A tryptophan on a helix, with a phenylalanine and a glutamine nearby, marks this site on the Antitoxin Xre/MbcA/ParS-like toxin-binding domain-containing protein from Pseudomonadota. The binder is a 63-residue minibinder. All structures and outcomes here are computed predictions about the interface, not measurements.

Target sequence: MRLVSTDYRPVEYHKDIDAFVLSVGSAAPMALVETERAGVSSRFVKQLPVRMHIPATRLYTMMGIPKATIEKKAAANQSLTGMAGKSALGLARLLGIAQSIVANSTSPEARGFDAVAWLGQWLDSPQPALGGRKPGDLIDTPTGVDVVARLLGALESGAYQ

Starting binder: MAEVLELVRKNSKLVRENPEEFVREAREEIEYRIKYGSEEDKEYYKPVLRDLFFMAIILLSRR

Binder helix 3 supplies most of the starting contacts, including those with the target's Trp118, Phe113 and Gln121, while helix 1 and the loops at either end add others. Below, residues numbered above 100 belong to the target and the rest to the binder. Each design modifies the current lead, initially the starting binder.

Q: What happens on mutating Arg50 to Met in helix 3?

A: The design is expected to be a stronger binder and becomes the current lead. Arginine lies against Phe113 and Trp118 and hydrogen bonds to the Ala117 backbone. Methionine gives up that bond but touches all three residues and Gln121, suggesting that a flexible nonpolar chain suits this partly aromatic patch.

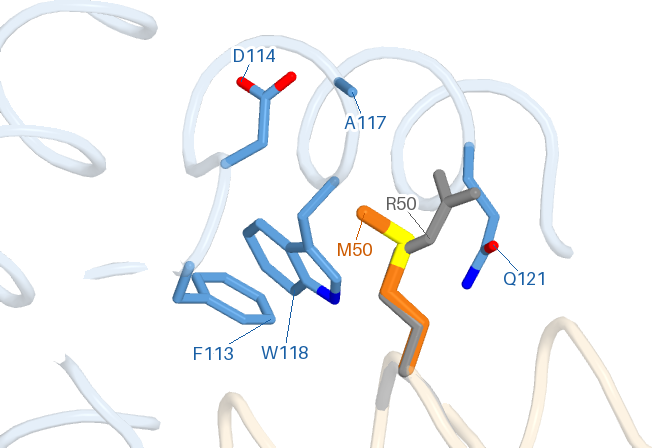
Arg50 to Met, with the old side chain gray, the new one orange, and target residues including Phe113, Ala117 and Trp118 blue. In every panel, a dashed line is a polar contact in that particular model; the text follows the consensus of the predictions, so the two can differ.

Q: How does Ile58 to Tyr, further along helix 3, fare?

A: It comes out far behind in the prediction. Isoleucine rests against Leu155 and Glu156, whereas the tyrosine design cannot be placed reliably on the target. The ring may be too bulky, but there are no dependable contacts to confirm this.

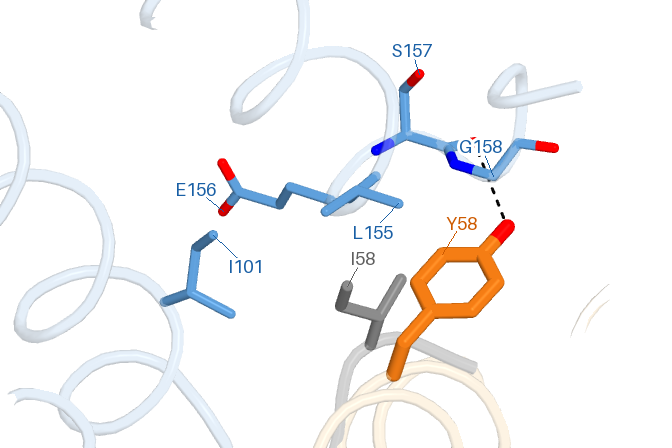
Ile58 to Tyr beside target Ile101, Leu155 and Glu156.

Q: What about Met50 to Trp together with Phe54 to Val, both in helix 3?

A: The pair is predicted to be strongly deleterious. Met50 and Phe54 both cover Phe113 and Trp118, and Phe54 also reaches Ile101 and Val102. With one enlarged and the other shrunk, no convincing binding arrangement emerges, and either mutation could be responsible.

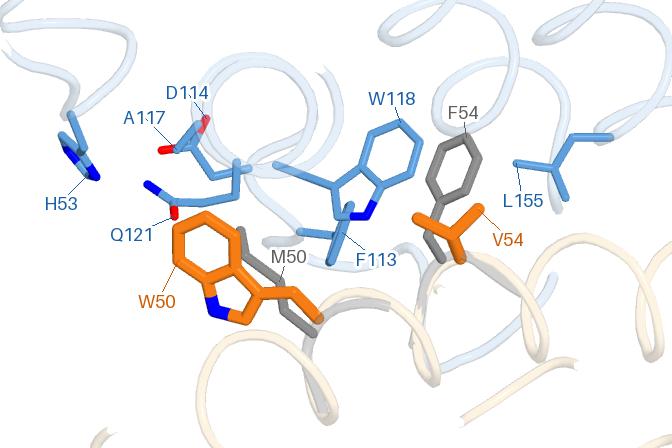
Met50 to Trp and Phe54 to Val near target Phe113, Trp118 and Gln121.

Q: What does Ala2 to Thr do in helix 1?

A: It is predicted to be neutral, so alanine stays. Threonine preserves the contact with Pro128 and adds a hydrogen bond to the Pro126 backbone, which may merely replace a bond to water.

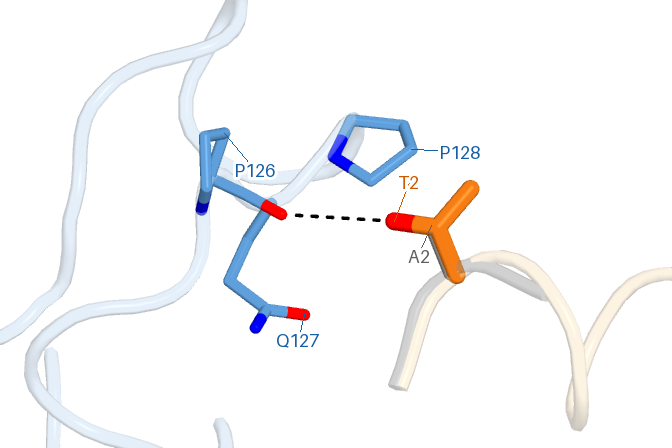
Ala2 to Thr beside target Pro126, Gln127 and Pro128.

Q: How does the design respond to Asp51 to Ser in helix 3?

A: A much weaker binder is expected. Aspartate hydrogen bonds to Trp118 and Gln121, and with serine the binder's placement becomes uncertain. The shorter, uncharged side chain probably cannot span both partners as a carboxylate does.

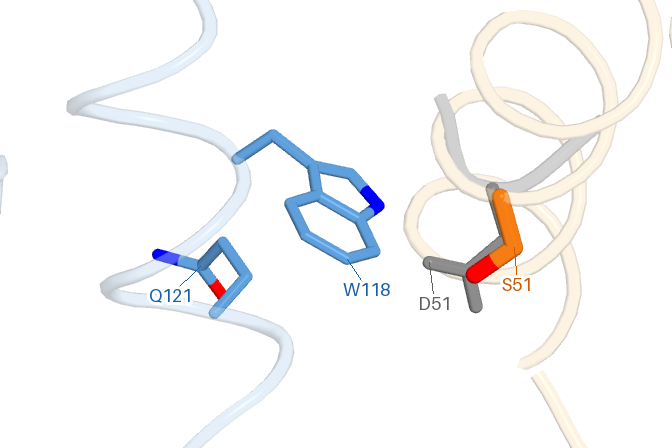
Asp51 to Ser with target Trp118 and Gln121.

Q: What follows from Ile58 to Lys plus Arg62 to Met in the C-terminal loop?

A: This design comes out behind in the prediction. Lysine forms a salt bridge with Glu156 and bonds to the Gly153 backbone, but lacks isoleucine's contact with Leu155. Methionine loses arginine's bonds to the Leu155 and Glu156 backbone and finds no steady partner, while Leu5 and Val8 leave Tyr160. The new polar contacts apparently do not repay these losses.

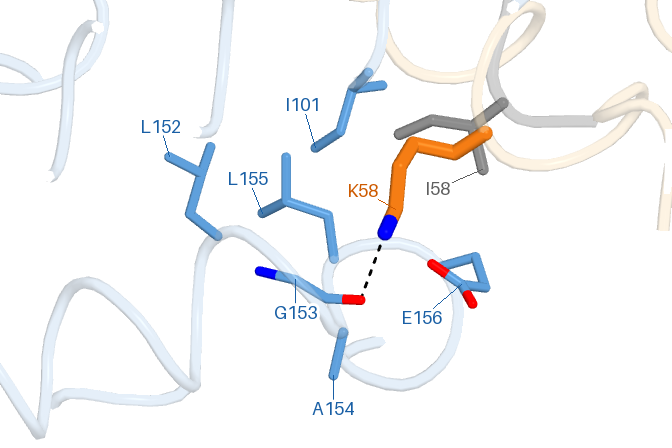
Ile58 to Lys near target Ile101, Gly153 and Glu156.

Q: What is the effect of Val8 to Met in helix 1?

A: The mutation is predicted to be beneficial and joins Met50 in the current lead. Both side chains touch Tyr160. Elsewhere, Met55 gains Leu155, and Ile58 takes over the Ile101 contact from Ile57. The longer side chain may let the helices settle more snugly on this nonpolar surface.

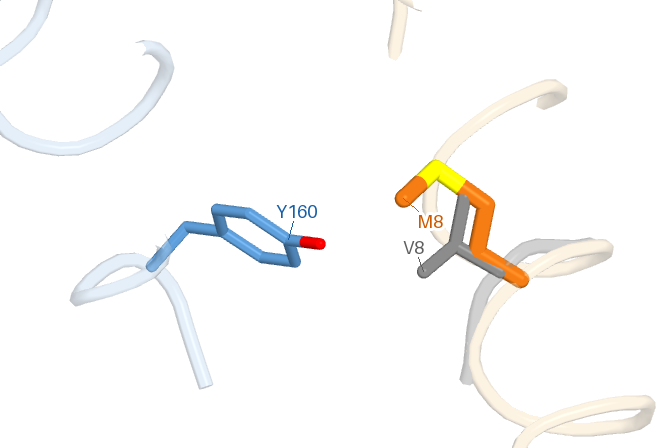
Val8 to Met beside target Tyr160.

Q: How do Phe53 to Met in helix 3 and Ser61 to Asn in the following loop fare together?

A: They come out ahead in the prediction, and both enter the current lead. Met53 keeps phenylalanine's contact with Phe113 and adds Glu109. Where serine bonds to Ser105, asparagine leans on it and hydrogen bonds to the backbone and side chain of Thr106. The backbones of Ile57 and Arg62 also gain bonds to this target loop. That network plausibly helps, though neither mutation can be credited alone.

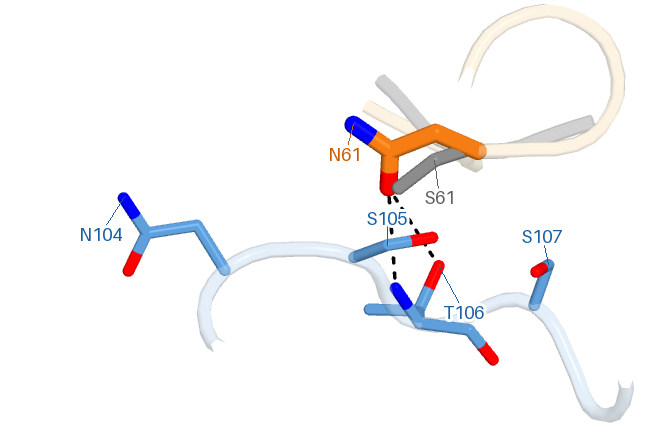
Ser61 to Asn near target Ser105, Thr106 and Ser107.

Q: Where does Met55 to Leu, in helix 3, leave the design?

A: It is expected to be a weaker binder. Methionine reaches Leu155 and Tyr160, while leucine only grazes Leu155. Both are hydrophobic, so leucine's shorter reach is the likely cause.

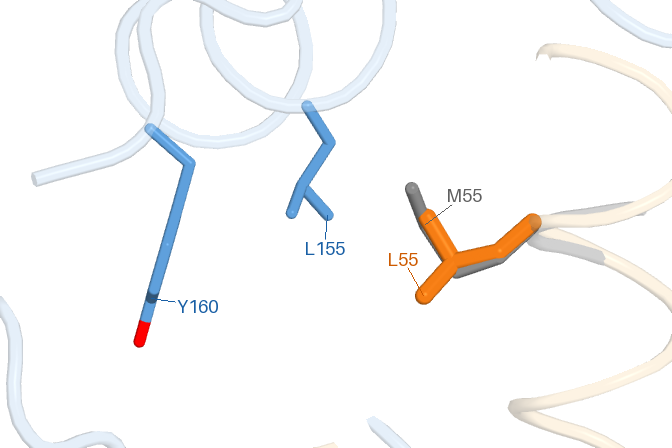
Met55 to Leu with target Leu155 and Tyr160.

Q: What if Met55 to Leu is paired with Pro47 to Leu, earlier in that helix?

A: The combination is predicted to be deleterious. Leu55 again makes little contact. Leu47 touches Gln121 without proline's backbone hydrogen bond to it, Asp51 loses its own bond to Gln121, and Met50 leaves Phe113. The cost of Leu47 itself is unclear.

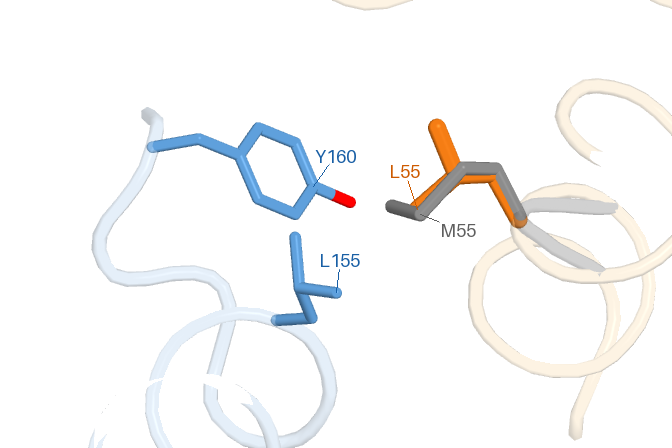
Met55 to Leu in the paired design, beside target Leu155 and Tyr160.

Q: How does Ile58 to His compare with the current lead?

A: The prediction puts it far behind. Histidine hydrogen bonds to Glu156 and the Leu152 backbone but gives up isoleucine's contact with Ile101. Ile57 loses Val102, and Leu5 shifts from Leu155 and Tyr160 to Gly158 and Ala159. A polar ring here seems to unsettle the surrounding hydrophobic packing.

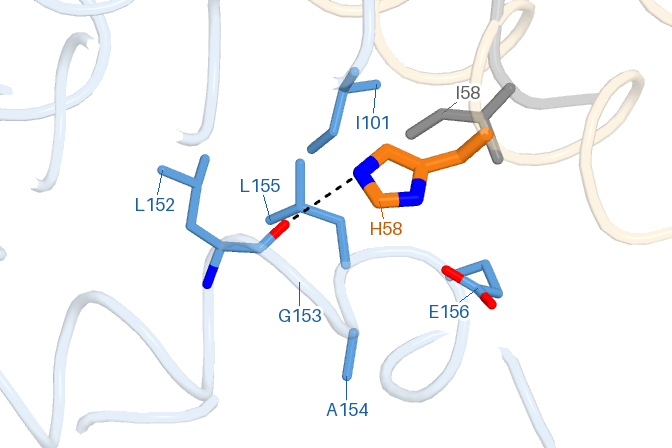
Ile58 to His among target Ile101, Leu152, Leu155 and Glu156.

Q: What comes of Asp51 to Gly?

A: It is predicted to be strongly deleterious. The hydrogen bonds to Trp118 and Gln121 vanish, Ala2 loses Pro128, and Met55 loses Leu155. Glycine may also loosen the helix, but the similar result with serine points to the missing carboxylate.

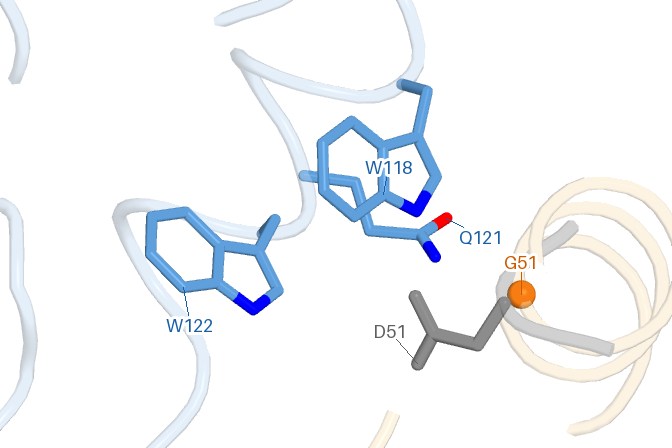
Asp51 to Gly near target Trp118, Gln121 and Trp122.

Q: What happens with Leu5 to Ile in helix 1?

A: The design comes out about level in the prediction, and leucine is kept. Isoleucine holds on to Tyr160 but not Leu155, suggesting that this particular contact with Leu155 is dispensable.

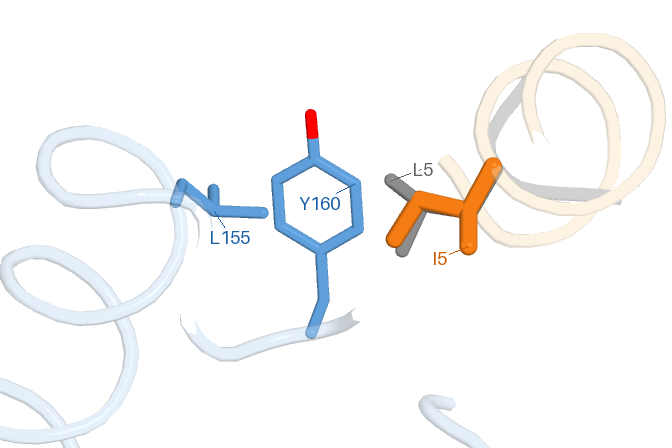
Leu5 to Ile beside target Leu155 and Tyr160.

Q: What is the result of Leu5 to Arg with Ile58 to Leu?

A: A weaker binder is expected. Arg5 leaves Leu155 and Tyr160 to lie against Pro128, bonding to Gln127 and the Pro126 backbone. Leu58 retains Leu155 but trades Ile101 and Glu156 for Ala159, and Met1 loses Trp118 and Leu155. Both mutations rearrange nonpolar contacts, so the blame cannot be divided.

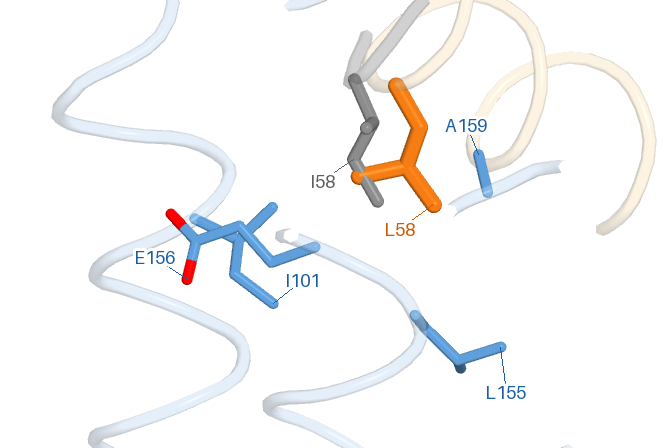
Ile58 to Leu near target Ile101, Leu155, Glu156 and Ala159.

Q: How does Pro47 to Met turn out?

A: It is predicted to be neutral and is not carried forward. The backbone hydrogen bond to Gln121 survives, and methionine adds packing there, while Met50 loses Ala117. The proline ring itself appears unnecessary.

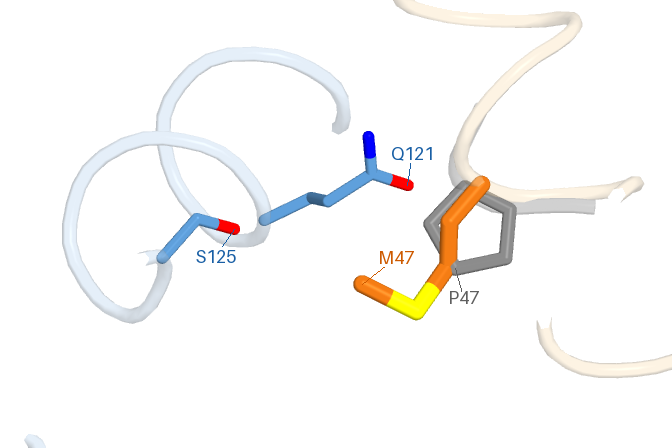
Pro47 to Met with target Gln121 and Ser125.

Q: What do Ile58 to Phe and Arg62 to Gln do in combination?

A: They come out behind in the prediction. Phenylalanine touches the same residues as isoleucine, but Gln62 loses arginine's backbone bond to Thr106. Further away, Pro47 loses its bond to Gln121, and Met50 parts from Phe113 and Gln121. The larger ring may displace helix 3, although this design does not isolate it.

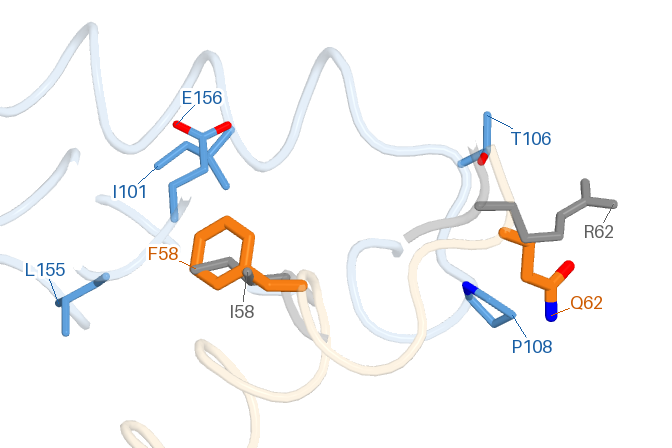
Ile58 to Phe and Arg62 to Gln near target Ile101, Thr106, Leu155 and Glu156.

Q: What about Phe54 to Tyr alongside Ala56 to Lys in helix 3?

A: This is expected to be a much weaker binder. Lys56 turns alanine's simple contact with Glu109 into a salt bridge. Tyr54 keeps Phe113 and Trp118 but loses Ile101 and Val102, while Ile58 leaves Ile101 and Met53 leaves Glu109. A hydroxyl may be unwelcome in this hydrophobic patch, though the lysine could also contribute.

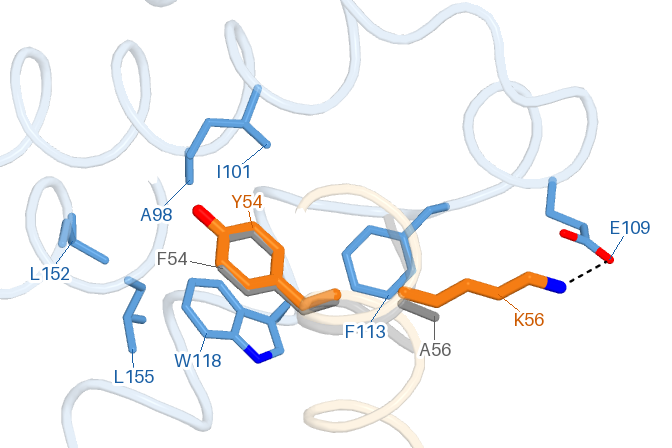
Phe54 to Tyr and Ala56 to Lys with target Ile101, Glu109, Phe113 and Trp118.

Q: How does Ile58 to Asn fare?

A: The mutation is predicted to be deleterious. Asparagine bonds to the Leu155 backbone and still touches Glu156, but lacks isoleucine's packing against Ile101 and Leu155. Phe54 also loses Val102, and Met50 loses Phe113. A hydrogen bond seems a poor substitute for nonpolar fit here.

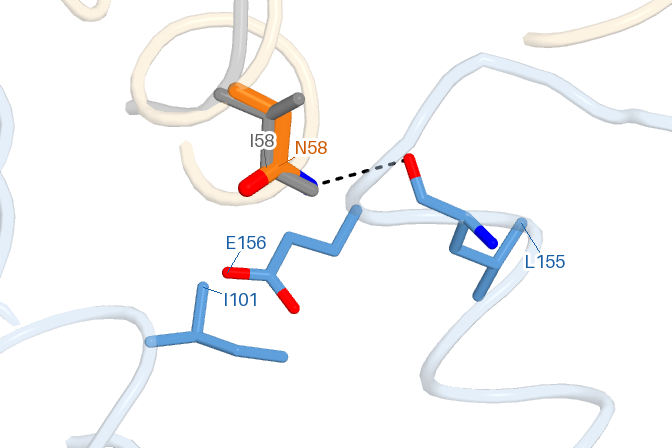
Ile58 to Asn beside target Ile101, Leu155 and Glu156.

Q: What is the effect of Leu60 to Glu, late in helix 3?

A: It comes out roughly even in the prediction, and the current lead stands. Leucine only brushes Ser107 and Glu109, whereas glutamate settles against Ser107. Nearby hydrogen bonds are both gained and lost, perhaps cancelling out.

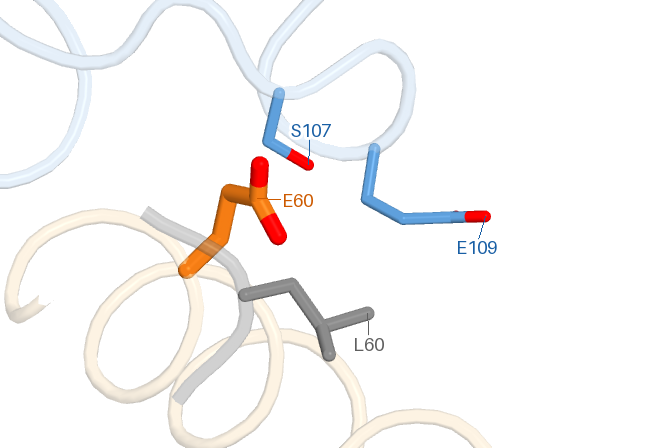
Leu60 to Glu near target Ser107 and Glu109.

The best design overall carries Val8 to Met, Arg50 to Met, Phe53 to Met and Ser61 to Asn. It is expected to be a much stronger binder than the starting one, and its interface is predicted with confidence.

Final binder: MAEVLELMRKNSKLVRENPEEFVREAREEIEYRIKYGSEEDKEYYKPVLMDLMFMAIILLNRR

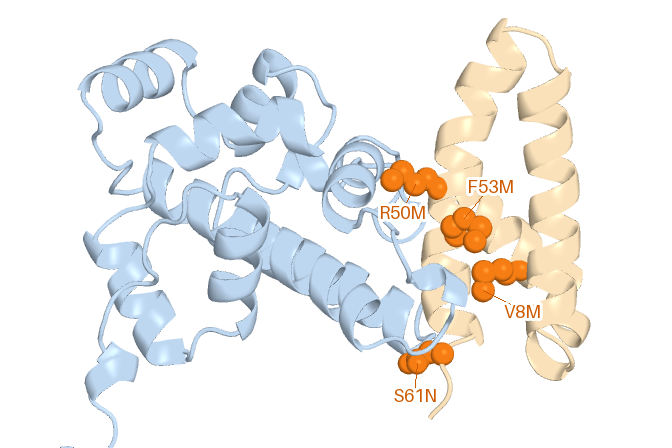
The whole final complex, with the target pale blue, the binder pale orange, and side chains that differ from the start as orange spheres.

Against this target, the predictions favor a largely hydrophobic face on helix 3 with a polar anchor: Asp51, whose carboxylate bonds to Trp118 and Gln121. Phe54 and Ile57 cover the nonpolar patch around Val102 and Phe113, and Ile58 spans Ile101 and Leu155. Every design replacing Ile58 falls behind, although only tyrosine, histidine and asparagine are tested alone.

Long, flexible methionines are favored at binder position 50, against Phe113 and Trp118, and at positions 8 and 55, against Tyr160. Met53 and Asn61 are favored as a pair, with the asparagine bonding to Thr106. Positions 2, 5, 47 and 60 each tolerate a substitution without gaining from it.

The predictions argue against shrinking Asp51, shortening Met55, or putting rings or polar groups at position 58. Replacing Phe54 also looks costly, on the evidence of paired mutations only. An added salt bridge or hydrogen bond is not favored where it comes at the expense of the central hydrophobic packing.